A binder for this site on the Cupin type-2 domain-containing protein from Pseudomonadota faces a mixed chemical problem. Strands and their adjoining loops place acidic and basic side chains close to a hydrophobic leucine, beside a run of small residues that offer little more than backbone. Covering such a surface means displacing water without leaving polar groups short of partners.

Target sequence: MQVKPLIAGDAMTLLEIHYAAGSGAQPHAHDHESVIYVVHGRIKTQIGTETHSLGAGDACRHPAGETHAVEALEDTVIVEIKSPPPHLGDLFGK

The binder is an antibody Fv with heavy (VH) and light (VL) variable domains.

Starting design: VH: QVQLKESGPGLVAPSQSLSITCTVSGFSLTFYAINWVRQPPGKGLEWLGMITSDGNPSYNSALKSRLSISKDNSKSQVFLKMNSLHTDDTARYYCARADRAALDYWGQGTTLTVSS VL: DIQMTQSPASLSASVGETVTITCRASGNADDFVAWYQQKQGKSPQLLVYYADDLADGVPSRFSGSGSGTQYSLKINSLQPEDFGSYYCQHHELFTITFGGGTKLEIK

The two are predicted to dock like this:
């Protein structure tokens, strides 16, 4: 997984994320809400107990505090908006 | 030329441990997840587990307590370990590459016999 | 976890016939169903992914279909090389479940 911060605003941050096929994020939760949009590829996302499939052009929301997971089923690029903005160290794994 | 090849001990006594190595070529383990599947003689396919391209394993819940999957990206190798072997662990063991929610390339498999 | 119930367990058919093998998922599989052919003594080979997309090099006489909980593999105009076992597979989050298999014998 590779994360590229694109723009940080006062209320939100835009990221570009590249997933290799079969990579992703294990079930976890965080304090910010996320919205994702699939540029290319396909992901399977779990939000709480529900599972969704997203292809190119699809979008979904990961509510703040709710457990979610993402699996890239193929080579995938997404964009993700996080609100409120994460701390810079959190973007690079700190 | 995508290839996967399993290498294992062939014959093991009950209660001992299994270690099988999957060596891959024609692609990088940093771009694809690898799955382990076994097939007892005359029976169907049973998924054992997988490891993501980022190195995170997942396991068949019925076998999780006995399984460990790891890899070494620099050696293009994936490792399957299984503890506390029983005779019903006798099977052909495969590694396979994941893409598009399917297993697109499989190794030839290696046979494990668990016998006294 | 979603279970895959495959039917029939075995079937016999003549060359030139059309056969259908089915898999029933215990819950919505979201079209993440694949089909494999395994000839005796060989490794499985991917036929279909995403329920209805043919893998590269698979003859067009094979087709997958279905949605939700019901999925099928159809083989038109059976050839002698088509005998063997067939498996469906569902992909859940970081996990895989296989159906029980179908043995296809050619008369």
């Amino acid at each position: 997984m590779q994360v590229k911060p694109l723009i940080a605003g006062d209320a939100m941050t835009l990221l570009e994320i590249h997933y290799a096929a079969g990579s992703g994020a294990q079930p976890h939760a965080h304090d910010h809400e996320s919205v994702i949009y699939v540029v290319h590829g396909r992901i399977k996302t779990q939000i709480g107990t529900e599972t969704h499939s997203l292809g190119a052009g699809d979008a979904c929301r990961h509510p703040a505090g709710e457990t979610h997971a993402v699996e890239a089923l193929e080579d995938t690029v997404i964009v993700e908006i996080k609100s409120p903005p994460p701390h810079l160290g959190d973007l690079f794994g700190k | 030329q995508v290839q996967l090849k399993e290498s294992g001990p062939g014959l093991v006594a009950p209660s001992q441990s299994l270690s099988i190595t999957c060596t891959v070529s024609g692609f990088s383990l940093t771009f694809y997840a690898i799955n382990w599947v076994r097939q007892p003689p005359g029976k169907g396919l049973e998924w054992l587990g997988m490891i993501t391209s980022d190195g995170n394993p997942s396991y068949n819940s019925a076998l999780k307590s006995r399984l460990s999957i790891s890899k070494d990206n620099s050696k293009s190798q994936v490792f399957l370990k299984m503890n506390s072997l029983h005779t019903d662990d006798t099977a052909r063991y495969y590694c396979a590459r994941a893409d598009r929610a399917a297993l697109d390339y499989w190794g030839q498999g290696t046979t494990l016999t668990v016998s006294s | 976890d979603i279970q895959m119930t495959q039917s029939p367990a075995s079937l016999s058919a003549s060359v030139g016939e059309t056969v259908t093998i089915t898999c029933r998922a215990s819950g919505n599989a979201d079209d993440f169903v694949a089909w494999y052919q395994q000839k005796q003594g060989k490794s499985p080979q991917l036929l279909v992914y995403y329920a209805d997309d043919l893998a590269d090099g698979v003859p067009s006489r094979f087709s997958g279909s279905g949605s939700g909980t019901q999925y099928s593999l159809k083989i038109n105009s059976l050839q002698p090389e088509d005998f063997g076992s067939y498996y469906c597979q569902h992909h859940e989050l970081f996990t895989i479940t296989f159906g029980g298999g179908t043995k296809l014998e050619i008369k």

Residues are numbered sequentially along each chain, without an antibody numbering scheme. Every structure and binding effect described here is computed, and none is measured.

## Candidate 1

VL F94 sits in the binding loop CDR-L3. What follows from the edit VL F94→V?

Prediction: The candidate is expected to be a much weaker binder than the starting design. Phenylalanine lies against target G24, A25, Q26 and E71, and its backbone hydrogen-bonds to E71. With valine, no reliable complex emerges. A short, branched side chain probably cannot cover the same surface.

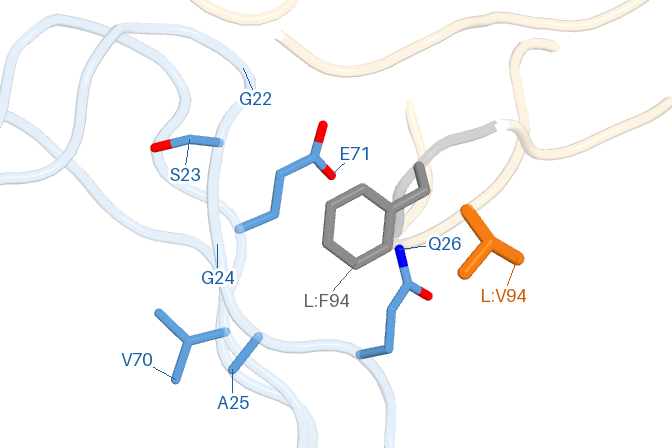
VL F94→V laid onto the earlier pose near target G24, A25, Q26 and E71, with the old side chain gray, the new one orange and target residues blue. Dashes in these pictures mark polar contacts in a single prediction; the text follows the consensus of the predictions, so the two can differ.

## Candidate 2

How does an acid in CDR-L3, VL H91→D, affect binding?

Prediction: The modelled interface deteriorates sharply. Histidine hydrogen-bonds to target E71, rests against E71 and L73, and bonds through its backbone to target K44. The aspartate version cannot be placed with confidence, plausibly because its negative charge repels E71.

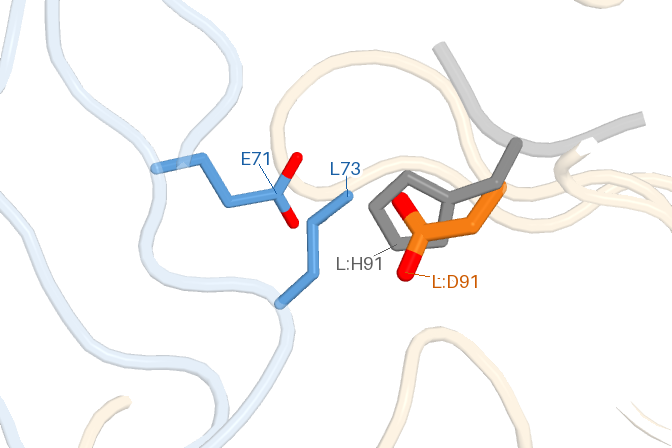
VL H91→D beside target E71 and L73.

## Candidate 3

What happens when VH Y32→N removes one aromatic side chain and VL E92→W adds another?

Prediction: The pair is predicted to bind more weakly than the starting design. VH Y32 in CDR-H1 contacts target A21, while VL E92 in CDR-L3 only grazes target K44 and E71. The new arrangement is uncertain, so lost tyrosine packing cannot be separated from any cost of the bulky tryptophan.

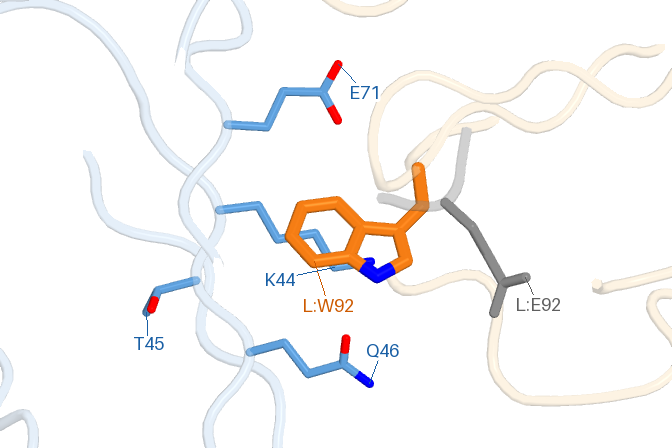
VL E92→W with target K44, T45, Q46 and E71.

## Candidate 4

VL F94→H keeps a ring but makes it smaller and more polar. How does it fare?

Prediction: It is strongly disfavored by the calculation. No dependable pose replaces the phenylalanine's packing on target G24 to Q26 and E71. Together with the valine result, this suggests that the position needs both breadth and a nonpolar face.

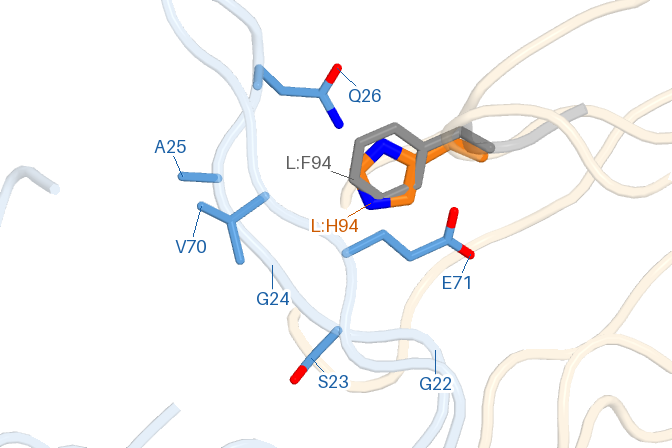
VL F94→H near target G24, A25, Q26 and E71.

## Candidate 5

What does reversing a charge in CDR-H3, with VH R100→E, do?

Prediction: The result is a far poorer predicted binder than the starting design. Arginine forms a backbone-to-backbone hydrogen bond with target L73 and lies against target E74. Glutamate could in principle keep the backbone bond, so repulsion from E74 is the likelier cause, although the candidate has no trustworthy pose to confirm it.

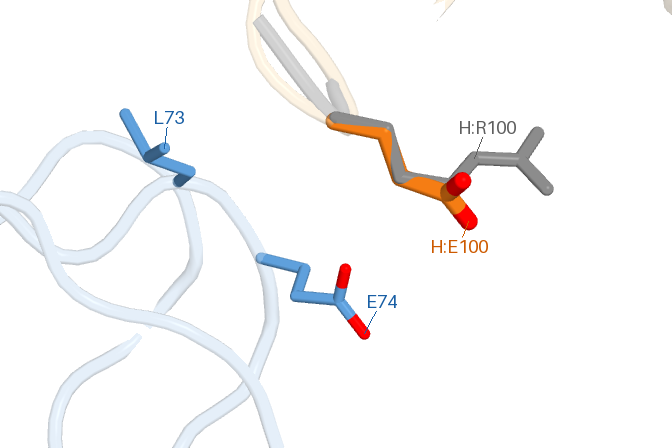
VH R100→E laid onto the earlier pose beside target L73 and E74.

## Candidate 6

How does the interface respond to a purely hydrophobic side chain, VL H91→L?

Prediction: The candidate is predicted to bind much more weakly, and its position on the target is unresolved. Leucine might suit target L73, but it cannot replace histidine's side-chain hydrogen bond to target E71. That carboxylate seems to need a polar partner.

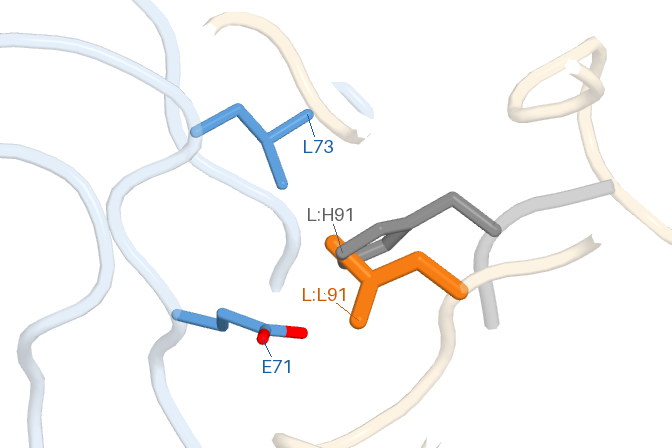
VL H91→L with target E71 and L73.

## Candidate 7

VH D99→G removes a side chain from CDR-H3. What is the effect?

Prediction: The calculation heavily disfavors it. Aspartate only brushes target A21, L73 and E74, so direct contacts do not explain why the glycine version lacks a settled pose. The aspartate may support the loop's shape, or glycine may make the loop too flexible.

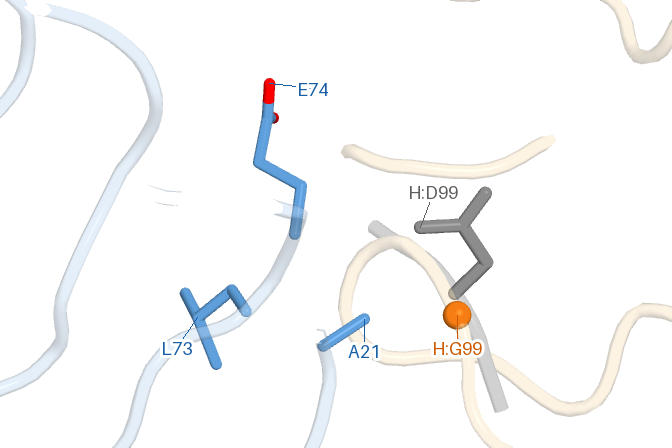
VH D99→G near target A21, L73 and E74.

## Candidate 8

What comes of editing CDR-H2 twice, with VH S53→N and VH N56→L?

Prediction: The modelled interface deteriorates greatly relative to the starting design. VH S53 lightly touches target A20, G22 and S23, and VH N56 rests on target Q26. The edited Fv finds no convincing placement. Crowding near the target backbone or lost polarity beside Q26 could contribute, but neither edit is tested alone.

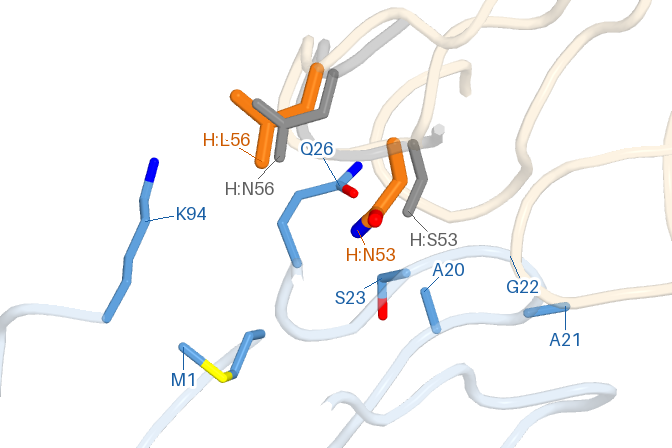
VH S53→N and VH N56→L with target A20, A21, G22, S23 and Q26.

## Candidate 9

VH S53→M and VL L93→W enlarge a side chain in each domain. How does the pair compare?

Prediction: It is expected to be a far weaker binder than the starting design. VL L93 in CDR-L3 packs against target K44, Q46 and A69, while VH S53 skims target A20, G22 and S23. The new contacts cannot be assigned reliably. As in candidate 8, VH S53 grows, which hints at limited room there without establishing it.

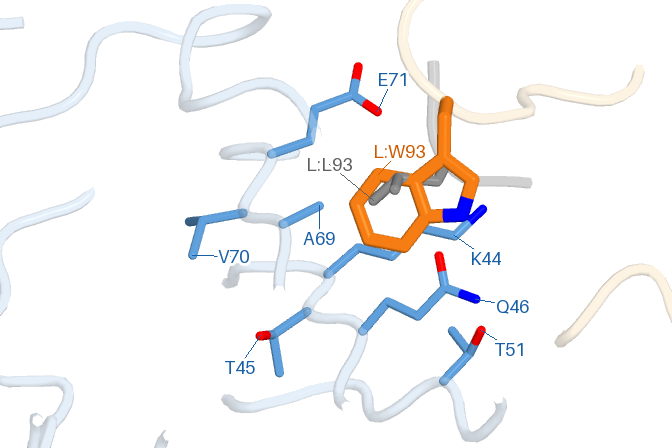
VL L93→W near target K44, Q46, A69 and E71.

## Candidate 10

What happens when VH A33→E puts a carboxylate in CDR-H1?

Prediction: This is a much poorer predicted binder, and the starting design remains the best design so far. Alanine sits against target G22, whereas glutamate yields no well-defined complex. Glycine offers no countercharge, so removing water from an acid here is probably costly.

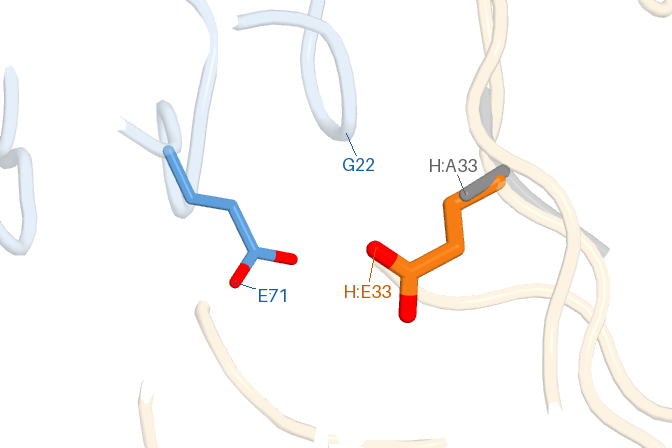
VH A33→E with target G22 and E71.

## Candidate 11

VH F31→G strips an aromatic side chain from CDR-H1. What follows?

Prediction: The candidate is predicted to bind more tightly and becomes the best design so far. Phenylalanine's contact is a backbone-to-backbone hydrogen bond with target A21, and glycine makes only glancing contact with target A20 and A21. These contacts do not account for the gain, though glycine may let the loop settle more easily. VH G31 is carried forward.

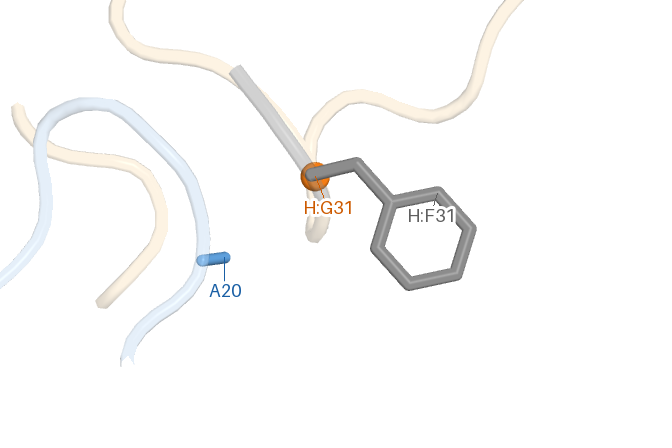
VH F31→G beside target A20.

## Candidate 12

With VH G31 in place, what does VL Y50→D in CDR-L2 do?

Prediction: It is disfavored by the calculation. Tyrosine lies against target R42 and hydrogen-bonds to target E74, and aspartate trades both contacts for a salt bridge with R42. Elsewhere, hydrogen bonds appear between the backbones of VH S53 and target G22 and between VL D30 and target S53, while VH Y32 loses its packing on target A21. The new salt bridge apparently does not repay the loss of a ring that serves both charged neighbors.

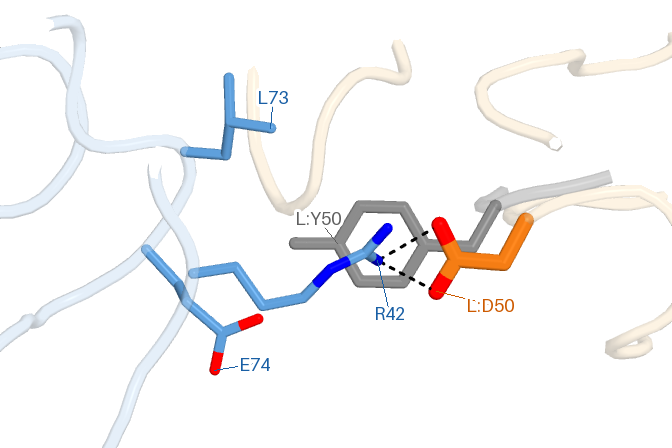
VL Y50→D with target R42, L73 and E74.

## Candidate 13

How does neutralizing a charge in CDR-L1, with VL D30→N, change the design?

Prediction: The candidate is expected to be a weaker binder than the best design so far. Aspartate has no persistent target contact, and asparagine just reaches target T51. VL H91 gains a hydrogen bond to target K44 but loses its packing on target E71 and L73, while VL F94 gains contact with target G24 and A25. The cost may therefore be indirect, arising from a shift in CDR-L3.

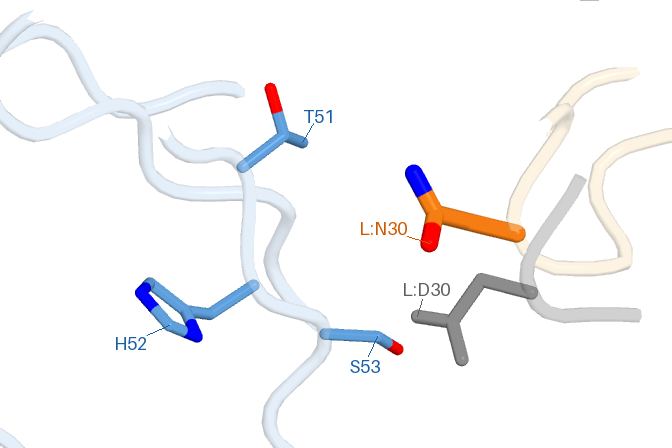
VL D30→N near target T51, H52 and S53.

## Candidate 14

What results from adding two aromatic side chains, VH A33→Y and VL L93→W?

Prediction: Predicted binding is essentially unchanged, and neither edit is kept. Tyrosine retains alanine's contact with target G22 and adds A21. Tryptophan retains leucine's contacts with target K44 and Q46 and extends to P27, T45, T51, A69, V70 and E71.

VH T52 also gains packing on target G22 and S23, and VH S53 gains a backbone bond with target A21. However, VH Y32 loses its contact with A21, and VH R100 loses both its bond to target L73 and its packing on E74. Gains and losses appear to cancel.

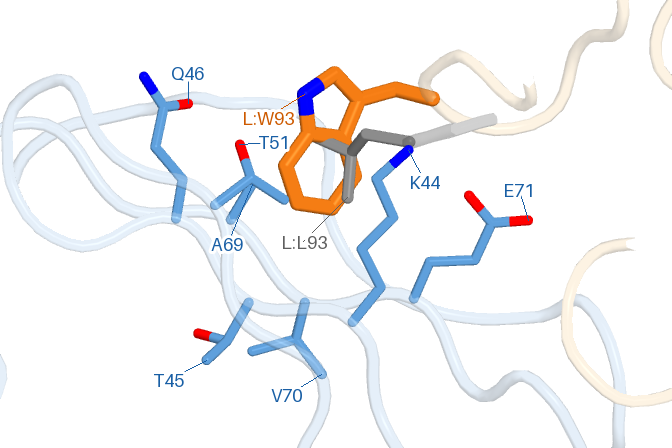
VL L93→W among target K44, T45, Q46, T51, A69, V70 and E71.

## Candidate 15

VH G31→F restores the original residue, while VL Y50→F removes a hydroxyl. How does the combination fare?

Prediction: It is predicted to bind far more weakly than the best design so far, and no clear binding mode emerges. VH G31 only grazes target A20 and A21, but reverting it undoes an earlier gain. At VL position 50, phenylalanine could still meet target R42 but cannot hydrogen-bond to target E74. The starting design has a defined pose and differs only by that hydroxyl, which suggests that the bond matters.

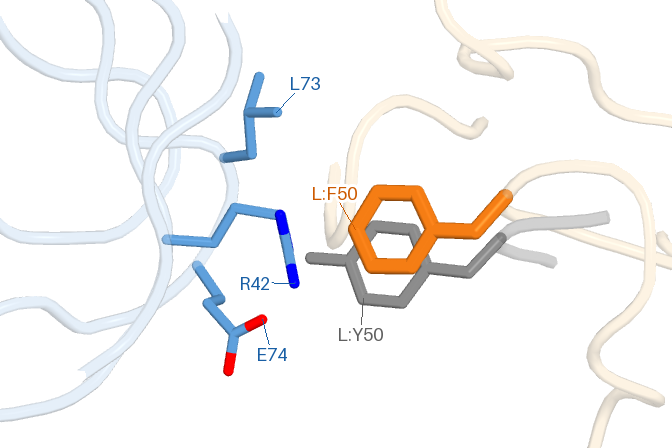
VL Y50→F beside target R42, L73 and E74.

## Candidate 16

What is the effect of a small polar side chain, VL H91→T?

Prediction: The modelled interface deteriorates severely, leaving the Fv without a credible placement. Threonine can donate a hydrogen bond, but it is probably too short to reach target E71 and cover target L73 as histidine does.

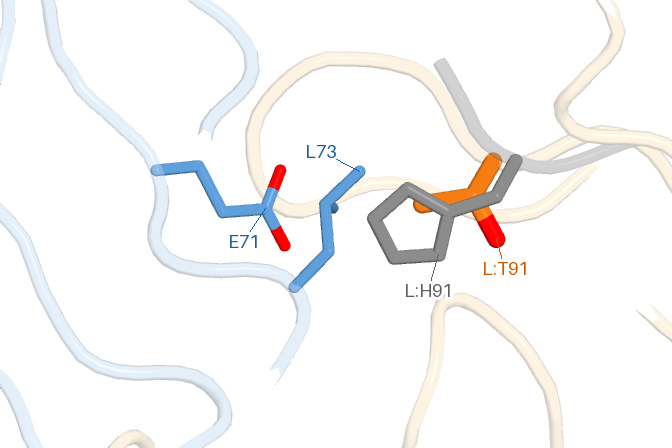
VL H91→T near target E71 and L73.

## Candidate 17

VH R100→K and VL H91→K put lysine in both CDR3 loops. What happens?

Prediction: The pair is favored by the calculation, and both edits join VH G31 in the best design so far. VH K100 preserves arginine's backbone bond with target L73 and its contact with target E74. VL K91 keeps the backbone bond to target K44 and the packing on L73, while a salt bridge replaces histidine's contacts with target E71. That charge pairing is a plausible source of the gain, but the edits arrive together and neither can take sole credit.

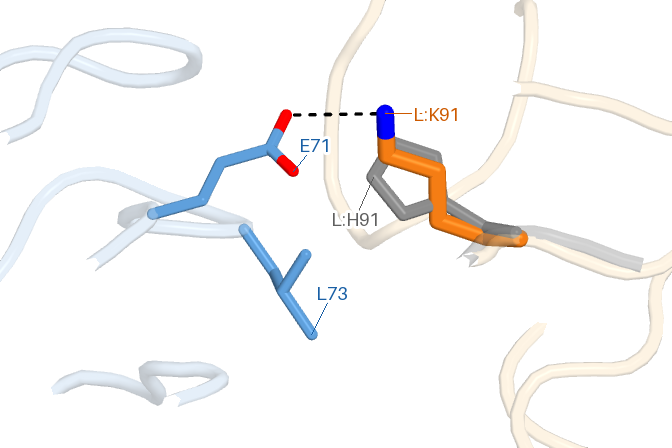
VL H91→K with target E71 and L73.

## Candidate 18

How does exchanging a ring for an aliphatic side chain in CDR-L1, VL F32→L, affect the design?

Prediction: The modelled interface improves, and the edit is kept. Leucine maintains phenylalanine's contacts with target K44, S53 and L73 but gives up R42. Across the interface, VH S53 gains hydrogen bonds to the backbone of target A21, G22 and S23. Meanwhile, VH Y32 loses its packing on A21, VH A33 loses a backbone bond to A21, and VL K91 loses its backbone bond to K44. The smaller side chain may let the Fv reseat with CDR-H2 better aligned.

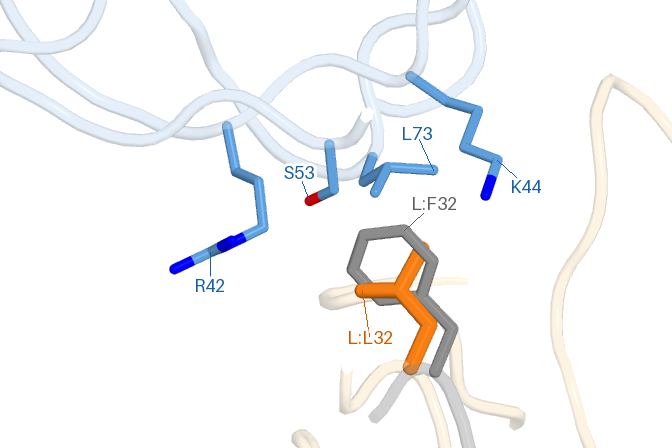
VL F32→L with target R42, K44, S53 and L73.

## What the predictions favor

Candidate 18 is the best design overall and a far better predicted binder than the start, with a confidently modelled interface. It carries VH F31→G, VH R100→K, VL F32→L and VL H91→K.

Final design: VH: QVQLKESGPGLVAPSQSLSITCTVSGFSLTGYAINWVRQPPGKGLEWLGMITSDGNPSYNSALKSRLSISKDNSKSQVFLKMNSLHTDDTARYYCARADKAALDYWGQGTTLTVSS VL: DIQMTQSPASLSASVGETVTITCRASGNADDLVAWYQQKQGKSPQLLVYYADDLADGVPSRFSGSGSGTQYSLKINSLQPEDFGSYYCQHKELFTITFGGGTKLEIK

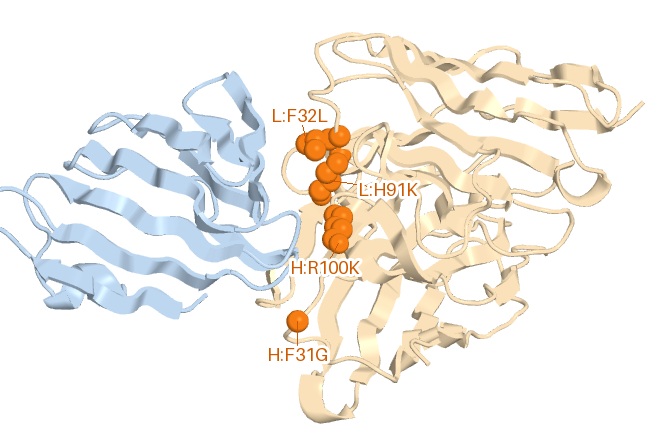
The whole final complex, with the target pale blue, the binder pale orange and side chains that differ from the start as orange spheres.

The predictions favor a binder that covers target L73 while giving the flanking acids, E71 and E74, suitable partners. At VL position 91, that means a hydrogen-bond donor with enough reach, such as histidine or lysine. At VH position 100, it means arginine or lysine beside E74, with the backbone bonded to L73. VL Y50 supplies a hydroxyl for E74 and a ring for target R42.

Around this center, the calculation prefers phenylalanine at VL position 94, leucine over phenylalanine at VL position 32, and glycine over phenylalanine at VH position 31. VL L93 covers target K44 and Q46, and the small, polar VH S53 bonds to the target backbone from A21 to S23.

The predictions argue against acids at VL positions 50 and 91 or VH positions 33 and 100, against leucine or threonine at VL position 91, and against shrinking VL F94. They also favor leaving VH D99 and VL D30 in place, although both have little direct contact when edited. Extra bulk brings no computed advantage where it comes with the loss of contacts at target L73 and E74.